# Side-chain edits to a minibinder against Monosiga brevicollis mbGIPC

The binding site on mbGIPC, a protein from Monosiga brevicollis, poses a mixed chemical problem. A nonpolar groove lies between a strand and a helix, with backbone groups available for hydrogen bonding at one end and lysines and arginines around its rim. A partner has to fit the groove while accommodating the surrounding positive charge.

Target sequence: GPKGTEKTVKVIKDGPALGLTISDNGAGYAFIKKIREDSIMSRVANVAVGDHIAKINGTDLNGCRHFEVARMLKEIPIGSEFTMICVEPKKSESKV

Starting binder, 64 residues: MNYKEDFVIVTMKDGKTYRIPRSIFEELKEDWKGLTGVDYKDDWEEFLDYLEDYAKYEIEPLKD

Modelled complex:
Amino acid sequence: GPKGTEKTVKVIKDGPALGLTISDNGAGYAFIKKIREDSIMSRVANVAVGDHIAKINGTDLNGCRHFEVARMLKEIPIGSEFTMICVEPKKSESKV
Amino acid sequence: MNYKEDFVIVTMKDGKTYRIPRSIFEELKEDWKGLTGVDYKDDWEEFLDYLEDYAKYEIEPLKD
Repeated sequence: GPKGTEKTVKVIKDGPALGLTISDNGAGYAFIKKIREDSIMSRVANVAVGDHIAKINGTDLNGCRHFEVARMLKEIPIGSEFTMICVEPKKSESKV
Repeated sequence: MNYKEDFVIVTMKDGKTYRIPRSIFEELKEDWKGLTGVDYKDDWEEFLDYLEDYAKYEIEPLKD
């Protein structure tokens, strides 16, 4: 998986959209670019901009493009709980 | 008749122009709205970044 601190993030999808913007670099894992104010995801405590989305409900997302991850998240039934493994990237302070 | 290879022409922030098949553009729009909760027209700059992320690895840009 991506390098960094793994976080298990549980989310109840209680509306049609989570309120995320995601991106990728054409390889590896997609990452959270923006969490919209007043969104479902803005109320989740241990997720942050910059986190890579490593897994959704146990499925490893290595090599999934951002648009594929968006599709997967859209298809999660409203009212259900899902789990992401998010990875906080190592801080670029690896020099110290 | 011929119906399908309609395209959307988009110039991205990288300065390159891409021909995106309309069917794919529509899918990206719907997935974007499902993800963000916002219609693409209401957040065009962010949607354009989202499209660019797709296009620059999937599509050869148009010359000149």

All structures and binding outcomes here are computational estimates, and none has been measured.

In the starting model, the binder's first helix places L35 in the groove, while its second helix runs past target K33, R65, H66 and F67. Each variant is built on and compared with the baseline, the best design up to that point. Edits always refer to binder residues.

## D31S

In simulations of the complex, the D31S variant binds about as favorably as the baseline. In the first helix, D31 forms salt bridges with target R71 and K74, whereas serine only rests against target A70. The lost ion pairs may be dispensable, or offset by a new one between binder E46 and target K34. The baseline is unchanged.

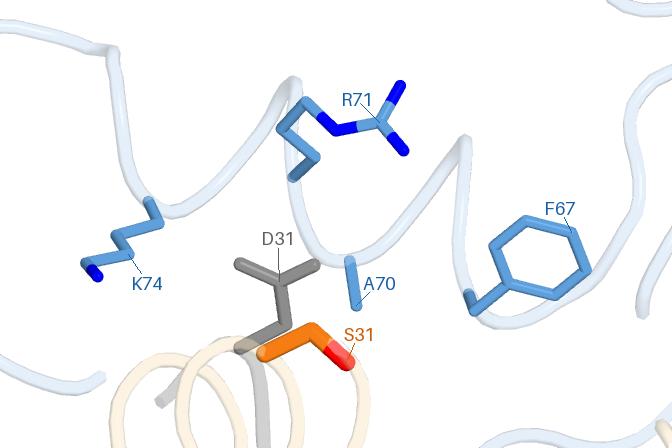
D31S beside target F67, A70, R71 and K74, with the old side chain gray, the new one orange and target residues blue, as in all close-ups. Only one of the repeated predictions is pictured each time, with dashes for its possible hydrogen bonds; some don't hold up in repeat predictions, and the text doesn't count them.

## Y57E

All told, the Y57E variant is predicted to bind the target more weakly. Y57, in the second helix, lies against target N25, G26 and R65 and hydrogen-bonds to the N25 backbone. Glutamate keeps only the R65 contact, suggesting that negative charge cannot replace a broad ring here. Tyrosine stays.

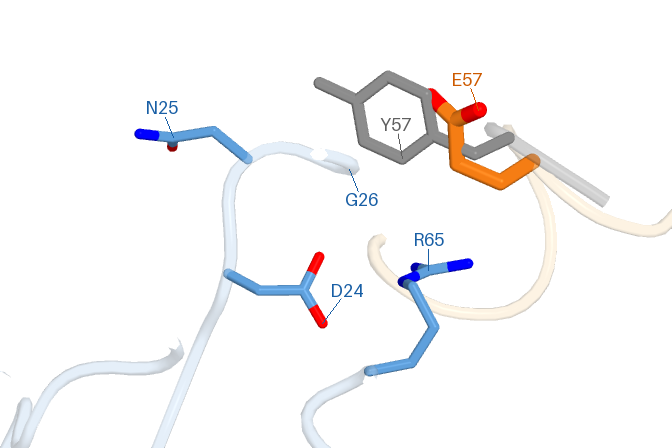
Y57E with target D24, N25, G26 and R65.

## E58H

Carrying E58H, the binder is expected to attach much less firmly. E58, also in the second helix, forms a salt bridge with target R65, while histidine leans on target F67 instead. A largely neutral ring is probably a poor exchange for that charge pairing, and the edit is dropped.

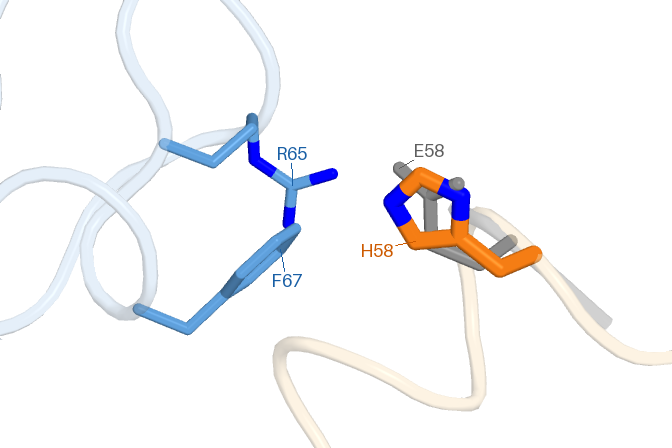
E58H near target R65 and F67.

## Y57F

In simulations, the Y57F variant binds about as favorably as the baseline. Removing the hydroxyl eliminates the hydrogen bond to target N25, but the ring still covers target N25, G26 and R65. Read alongside Y57E, this suggests that ring packing is the main contribution. The baseline keeps Y57.

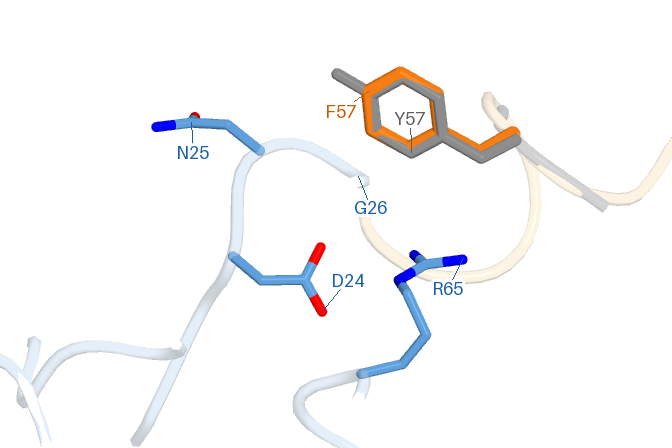
Y57F against target D24, N25, G26 and R65.

## L28I+V38P

Overall, the L28I+V38P variant is predicted to bind far more weakly. In the first helix, L28 touches target F67, whereas isoleucine finds no lasting contact. Proline at loop position 38 still meets target R36, as valine does, and binder L35 loses target L73. Poorer packing or a constrained loop could be responsible, but the edits cannot be separated. Neither is kept.

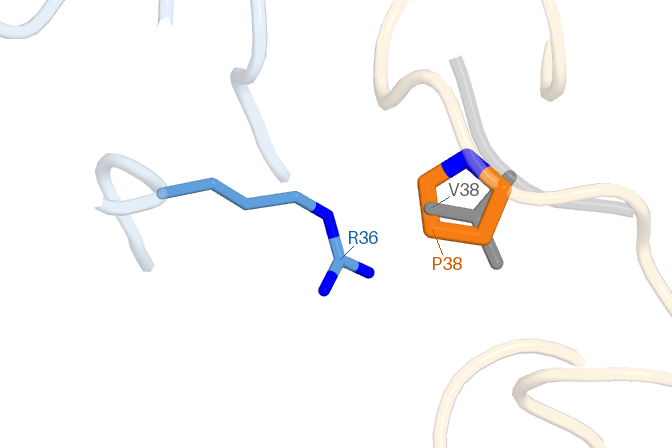
V38P next to target R36.

## K33S+G34A

With K33S+G34A, the binder is expected to attach more firmly. At these first-helix positions, binder K33 only grazes target A17, and serine makes no persistent contact. Binder G34 skims target P16, A17, L18 and K74, whereas alanine settles against K74. Binder L35 also gains packing with target L18.

Alanine favors helices more than glycine does, and removing a lysine may ease repulsion from the basic rim, though neither edit is tested alone. The pair becomes the baseline.

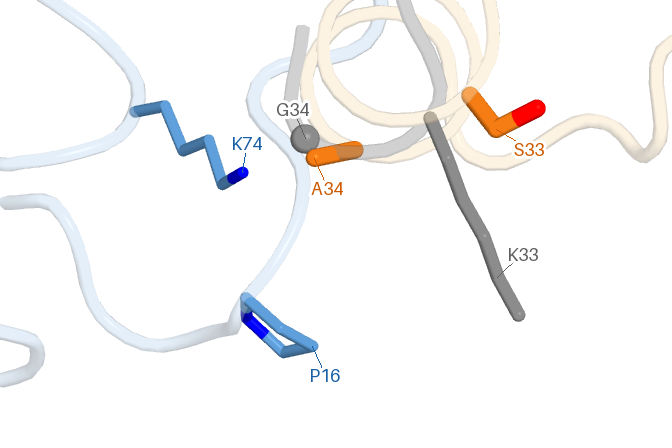
G34A and K33S with target P16 and K74.

## L35W

In simulations, the L35W variant binds far less favorably than the baseline. At the end of the first helix, L35 sits among target L18, L20, I22, A70 and L73, and its backbone hydrogen-bonds to that of target L18, G19 and L20. Tryptophan yields no reliable complex, plausibly because its indole is too large for the pocket. Leucine is retained.

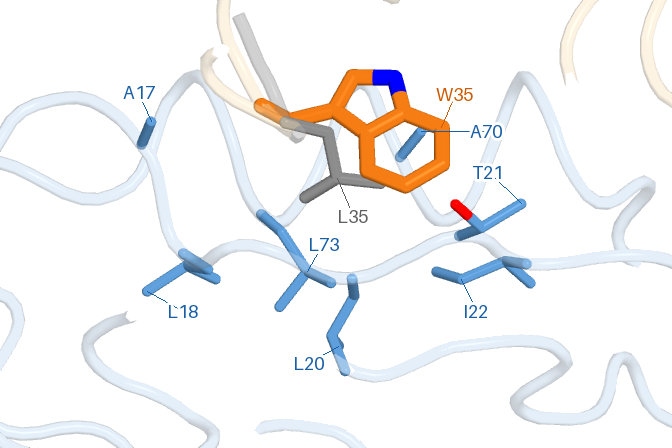
L35W among target A17, L18, L20, T21, I22, A70 and L73.

## A34S+G37Q

Taken together, A34S+G37Q is predicted to weaken binding greatly. Serine preserves alanine's contact with target K74, and glutamine in the binder's loop rests on target A17, which glycine only brushes. These contacts do not explain the loss. The turn may need glycine's flexibility, or serine may weaken the helix. Both edits are discarded.

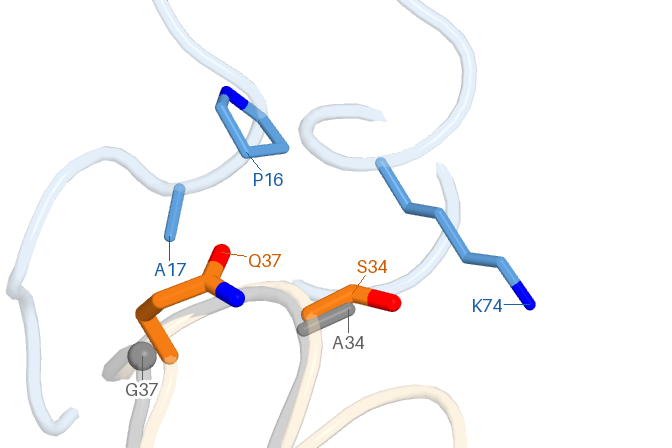
A34S and G37Q near target P16, A17 and K74.

## E46Y+D49E

Carrying E46Y+D49E, the binder is expected to hold much less firmly. In the second helix, E46 now lies at the fringe of target T21 and K34, and tyrosine makes no stable contact. Glutamate at 49 preserves aspartate's salt bridge with target K33. Elsewhere, binder L35 and D53 lose packing with target L18 and H66, respectively, hinting at a less snug fit. The baseline stands.

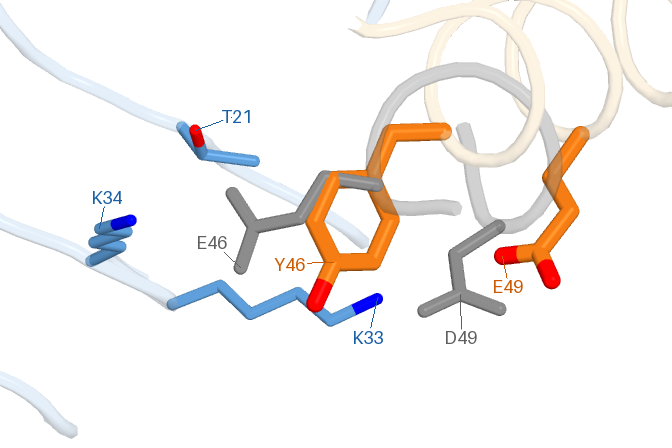
E46Y and D49E with target T21, K33 and K34.

## W32T+D53R

In simulations, the W32T+D53R variant binds much less favorably than the baseline. W32, in the first helix, has only marginal contact with target T21. D53, in the second, hydrogen-bonds to target S23, makes a backbone hydrogen bond with target R65 and lies against H66. The variant has no dependable placement on the target. Charge reversal could disrupt this polar network, or losing tryptophan could loosen the binder's fold. Neither edit is kept.

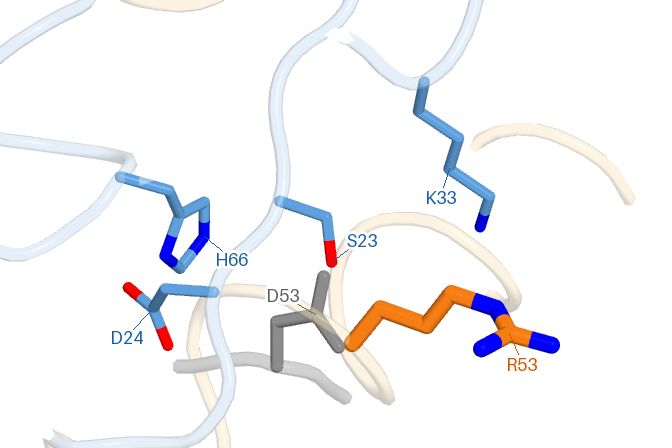
D53R, with the variant laid onto the earlier design's pose, beside target S23, D24, K33 and H66.

## E27Q+Y50V

All told, the E27Q+Y50V variant is predicted to bind far more weakly. In the first helix, glutamine reduces E27's salt bridge with target R71 to simple packing. In the second, Y50 lies on target H66 and F67 and makes a backbone hydrogen bond with H66, whereas valine scarcely reaches target T21 and H66. Either loss could matter, and new contacts from binder E46 to target T21 and R36 apparently do not compensate. The pair is dropped.

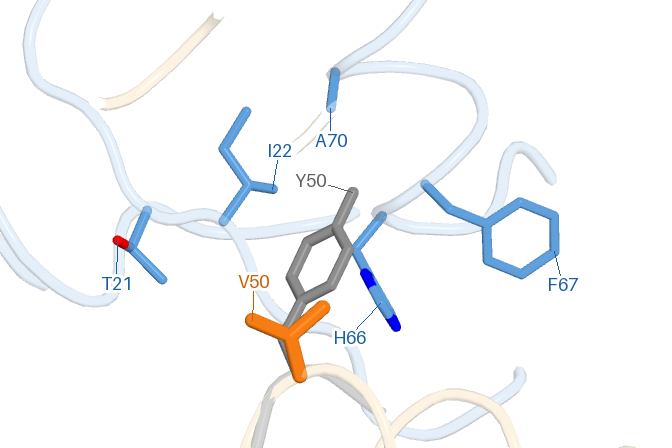
Y50V with target T21, I22, H66, F67 and A70.

## L28H+E58D

With L28H+E58D, the binder is expected to attach with about equal firmness. Histidine takes over leucine's contact with target F67, and aspartate maintains the salt bridge with target R65. The contrast with E58H suggests that charge matters more than length at position 58. The baseline is unchanged.

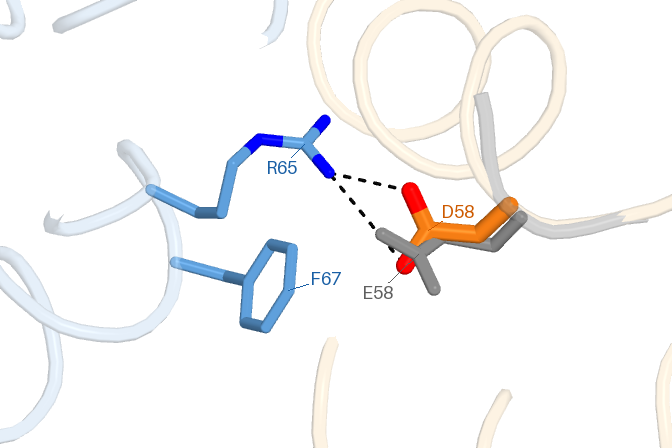
E58D near target R65 and F67.

## L28V+L35F

In simulations, the L28V+L35F variant binds far less favorably than the baseline. It shortens the side chain facing target F67 and enlarges the one in the groove, and no credible bound arrangement emerges. Crowding would echo L35W, although valine may also contribute. Both leucines stay.

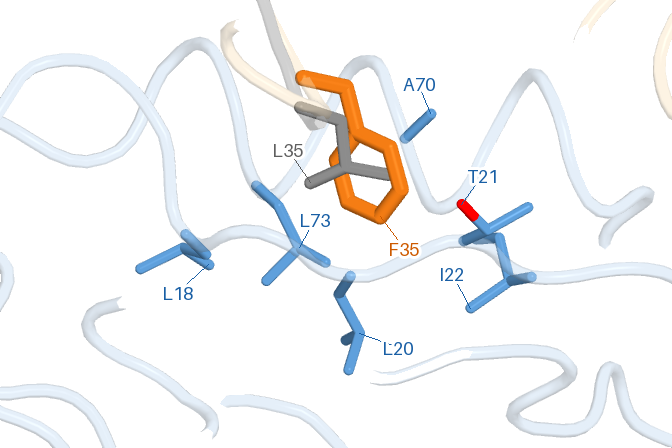
L35F among target L18, L20, T21, I22, A70 and L73.

## D49E

Overall, the D49E variant is predicted to bind essentially no differently. Either acid forms the salt bridge with target K33, whose flexible side chain probably absorbs the change in length. This points to E46Y as the likelier cause of the loss with E46Y+D49E. The baseline keeps D49.

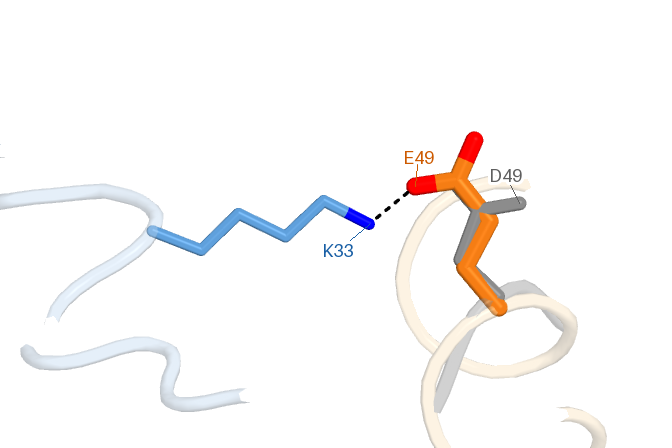
D49E beside target K33.

## L35F+D53H

Carrying L35F+D53H, the binder is expected to attach much less firmly. Rings replace both the leucine in the groove and the aspartate bonded to target S23, and the model cannot place the variant with confidence. Either edit could be responsible, so the cost of losing D53 remains unresolved. Neither is adopted.

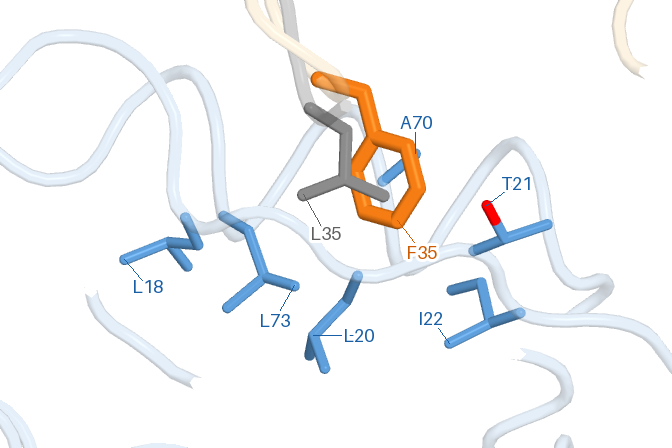
L35F with target L18, L20, T21, I22, A70 and L73.

## L35F+T36V

In simulations, the L35F+T36V variant binds much less favorably than the baseline. Binder T36, next to the pocket leucine, lightly touches target A17, G19, L20, T21 and R36, and valine replaces its hydroxyl with a methyl. Again no reliable complex forms. L35F is never tested alone, but the same result with different partners suggests that the pocket excludes aromatic bulk. The baseline stands.

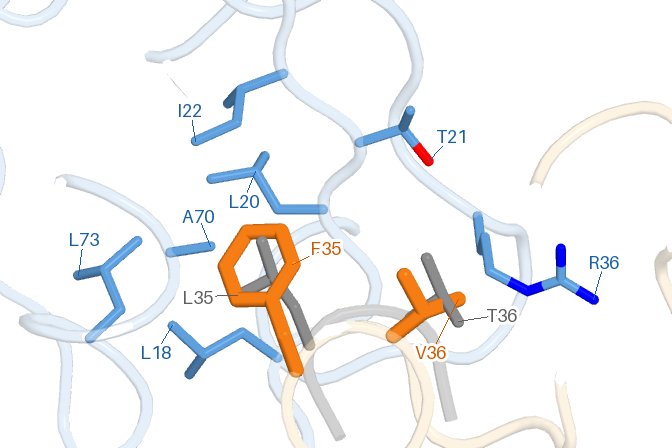
L35F and T36V with target L18, L20, T21, I22, R36, A70 and L73.

## V38T

All told, the V38T variant is predicted to bind far more weakly. Valine in the binder's loop rests on target R36, while the similarly shaped but polar threonine hardly meets it. Binder L35 also loses target L18, although binder E46 gains a salt bridge with target R36. Nonpolar packing against the arginine may help seat this end of the binder, though the contact changes are modest for so large a loss. Valine stays.

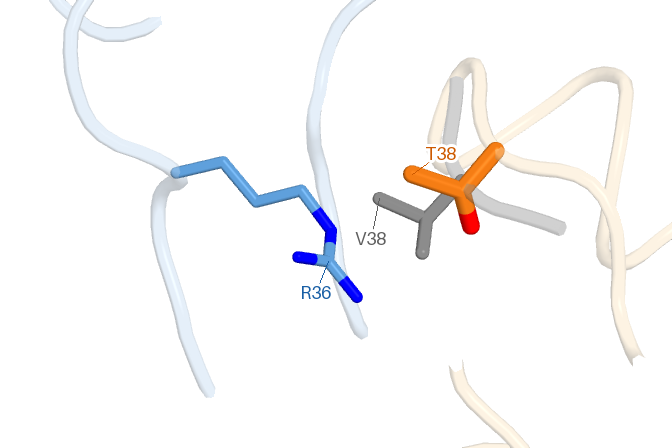
V38T next to target R36.

## E46D

With E46D, the binder is expected to attach more firmly. Where glutamate only grazes target T21 and K34, aspartate packs against T21, hydrogen-bonds to it and forms salt bridges with target K33 and R36. The shorter, less flexible side chain probably holds the same charge in a better position. The edit is carried forward.

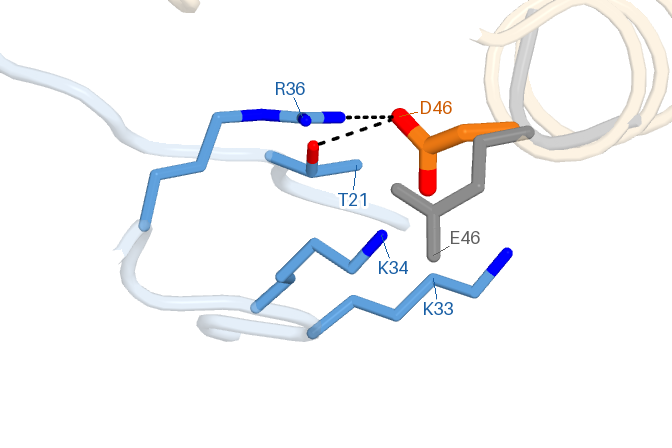
E46D with target T21, K33, K34 and R36.

## The resulting design

The best design overall is K33S+G34A+E46D. It is predicted to bind more favorably than the starting binder, and its interface is modelled with confidence.

Final sequence: MNYKEDFVIVTMKDGKTYRIPRSIFEELKEDWSALTGVDYKDDWEDFLDYLEDYAKYEIEPLKD

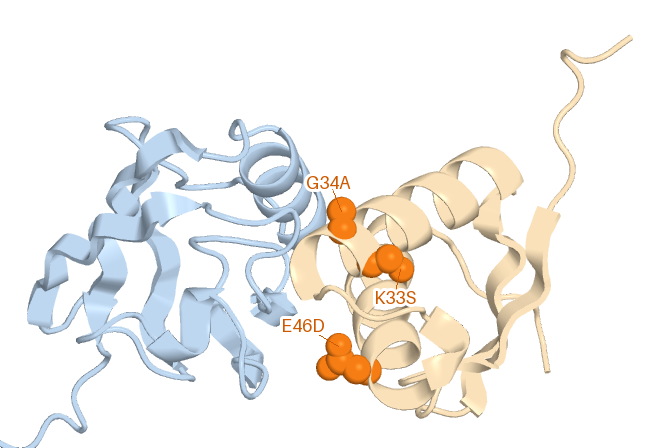
The final complex, with the target pale blue, the binder pale orange and side chains that differ from the start as orange spheres.

## What the target asks of a binder

The predictions favor leucine at binder position 35, filling the nonpolar groove with its backbone bonded to target L18, G19 and L20. Around it they favor valine at 38 against target R36, and the combination of serine at 33 with alanine at 34. Position 57 suits an aromatic ring over target N25 and G26, with or without a hydroxyl. Y50 and D53 beside target H66 appear worth keeping, as do E27 and G37, though each is changed only in combination.

Along the basic rim, the models favor well-placed acids: aspartate at 46, and either acid at 49 and 58, facing target K33 and R65 respectively. The salt bridges from binder D31 appear expendable. The predictions argue against aromatic bulk at 35, threonine at 38, glutamate at 57, histidine at 58 and, less directly, tyrosine at 46.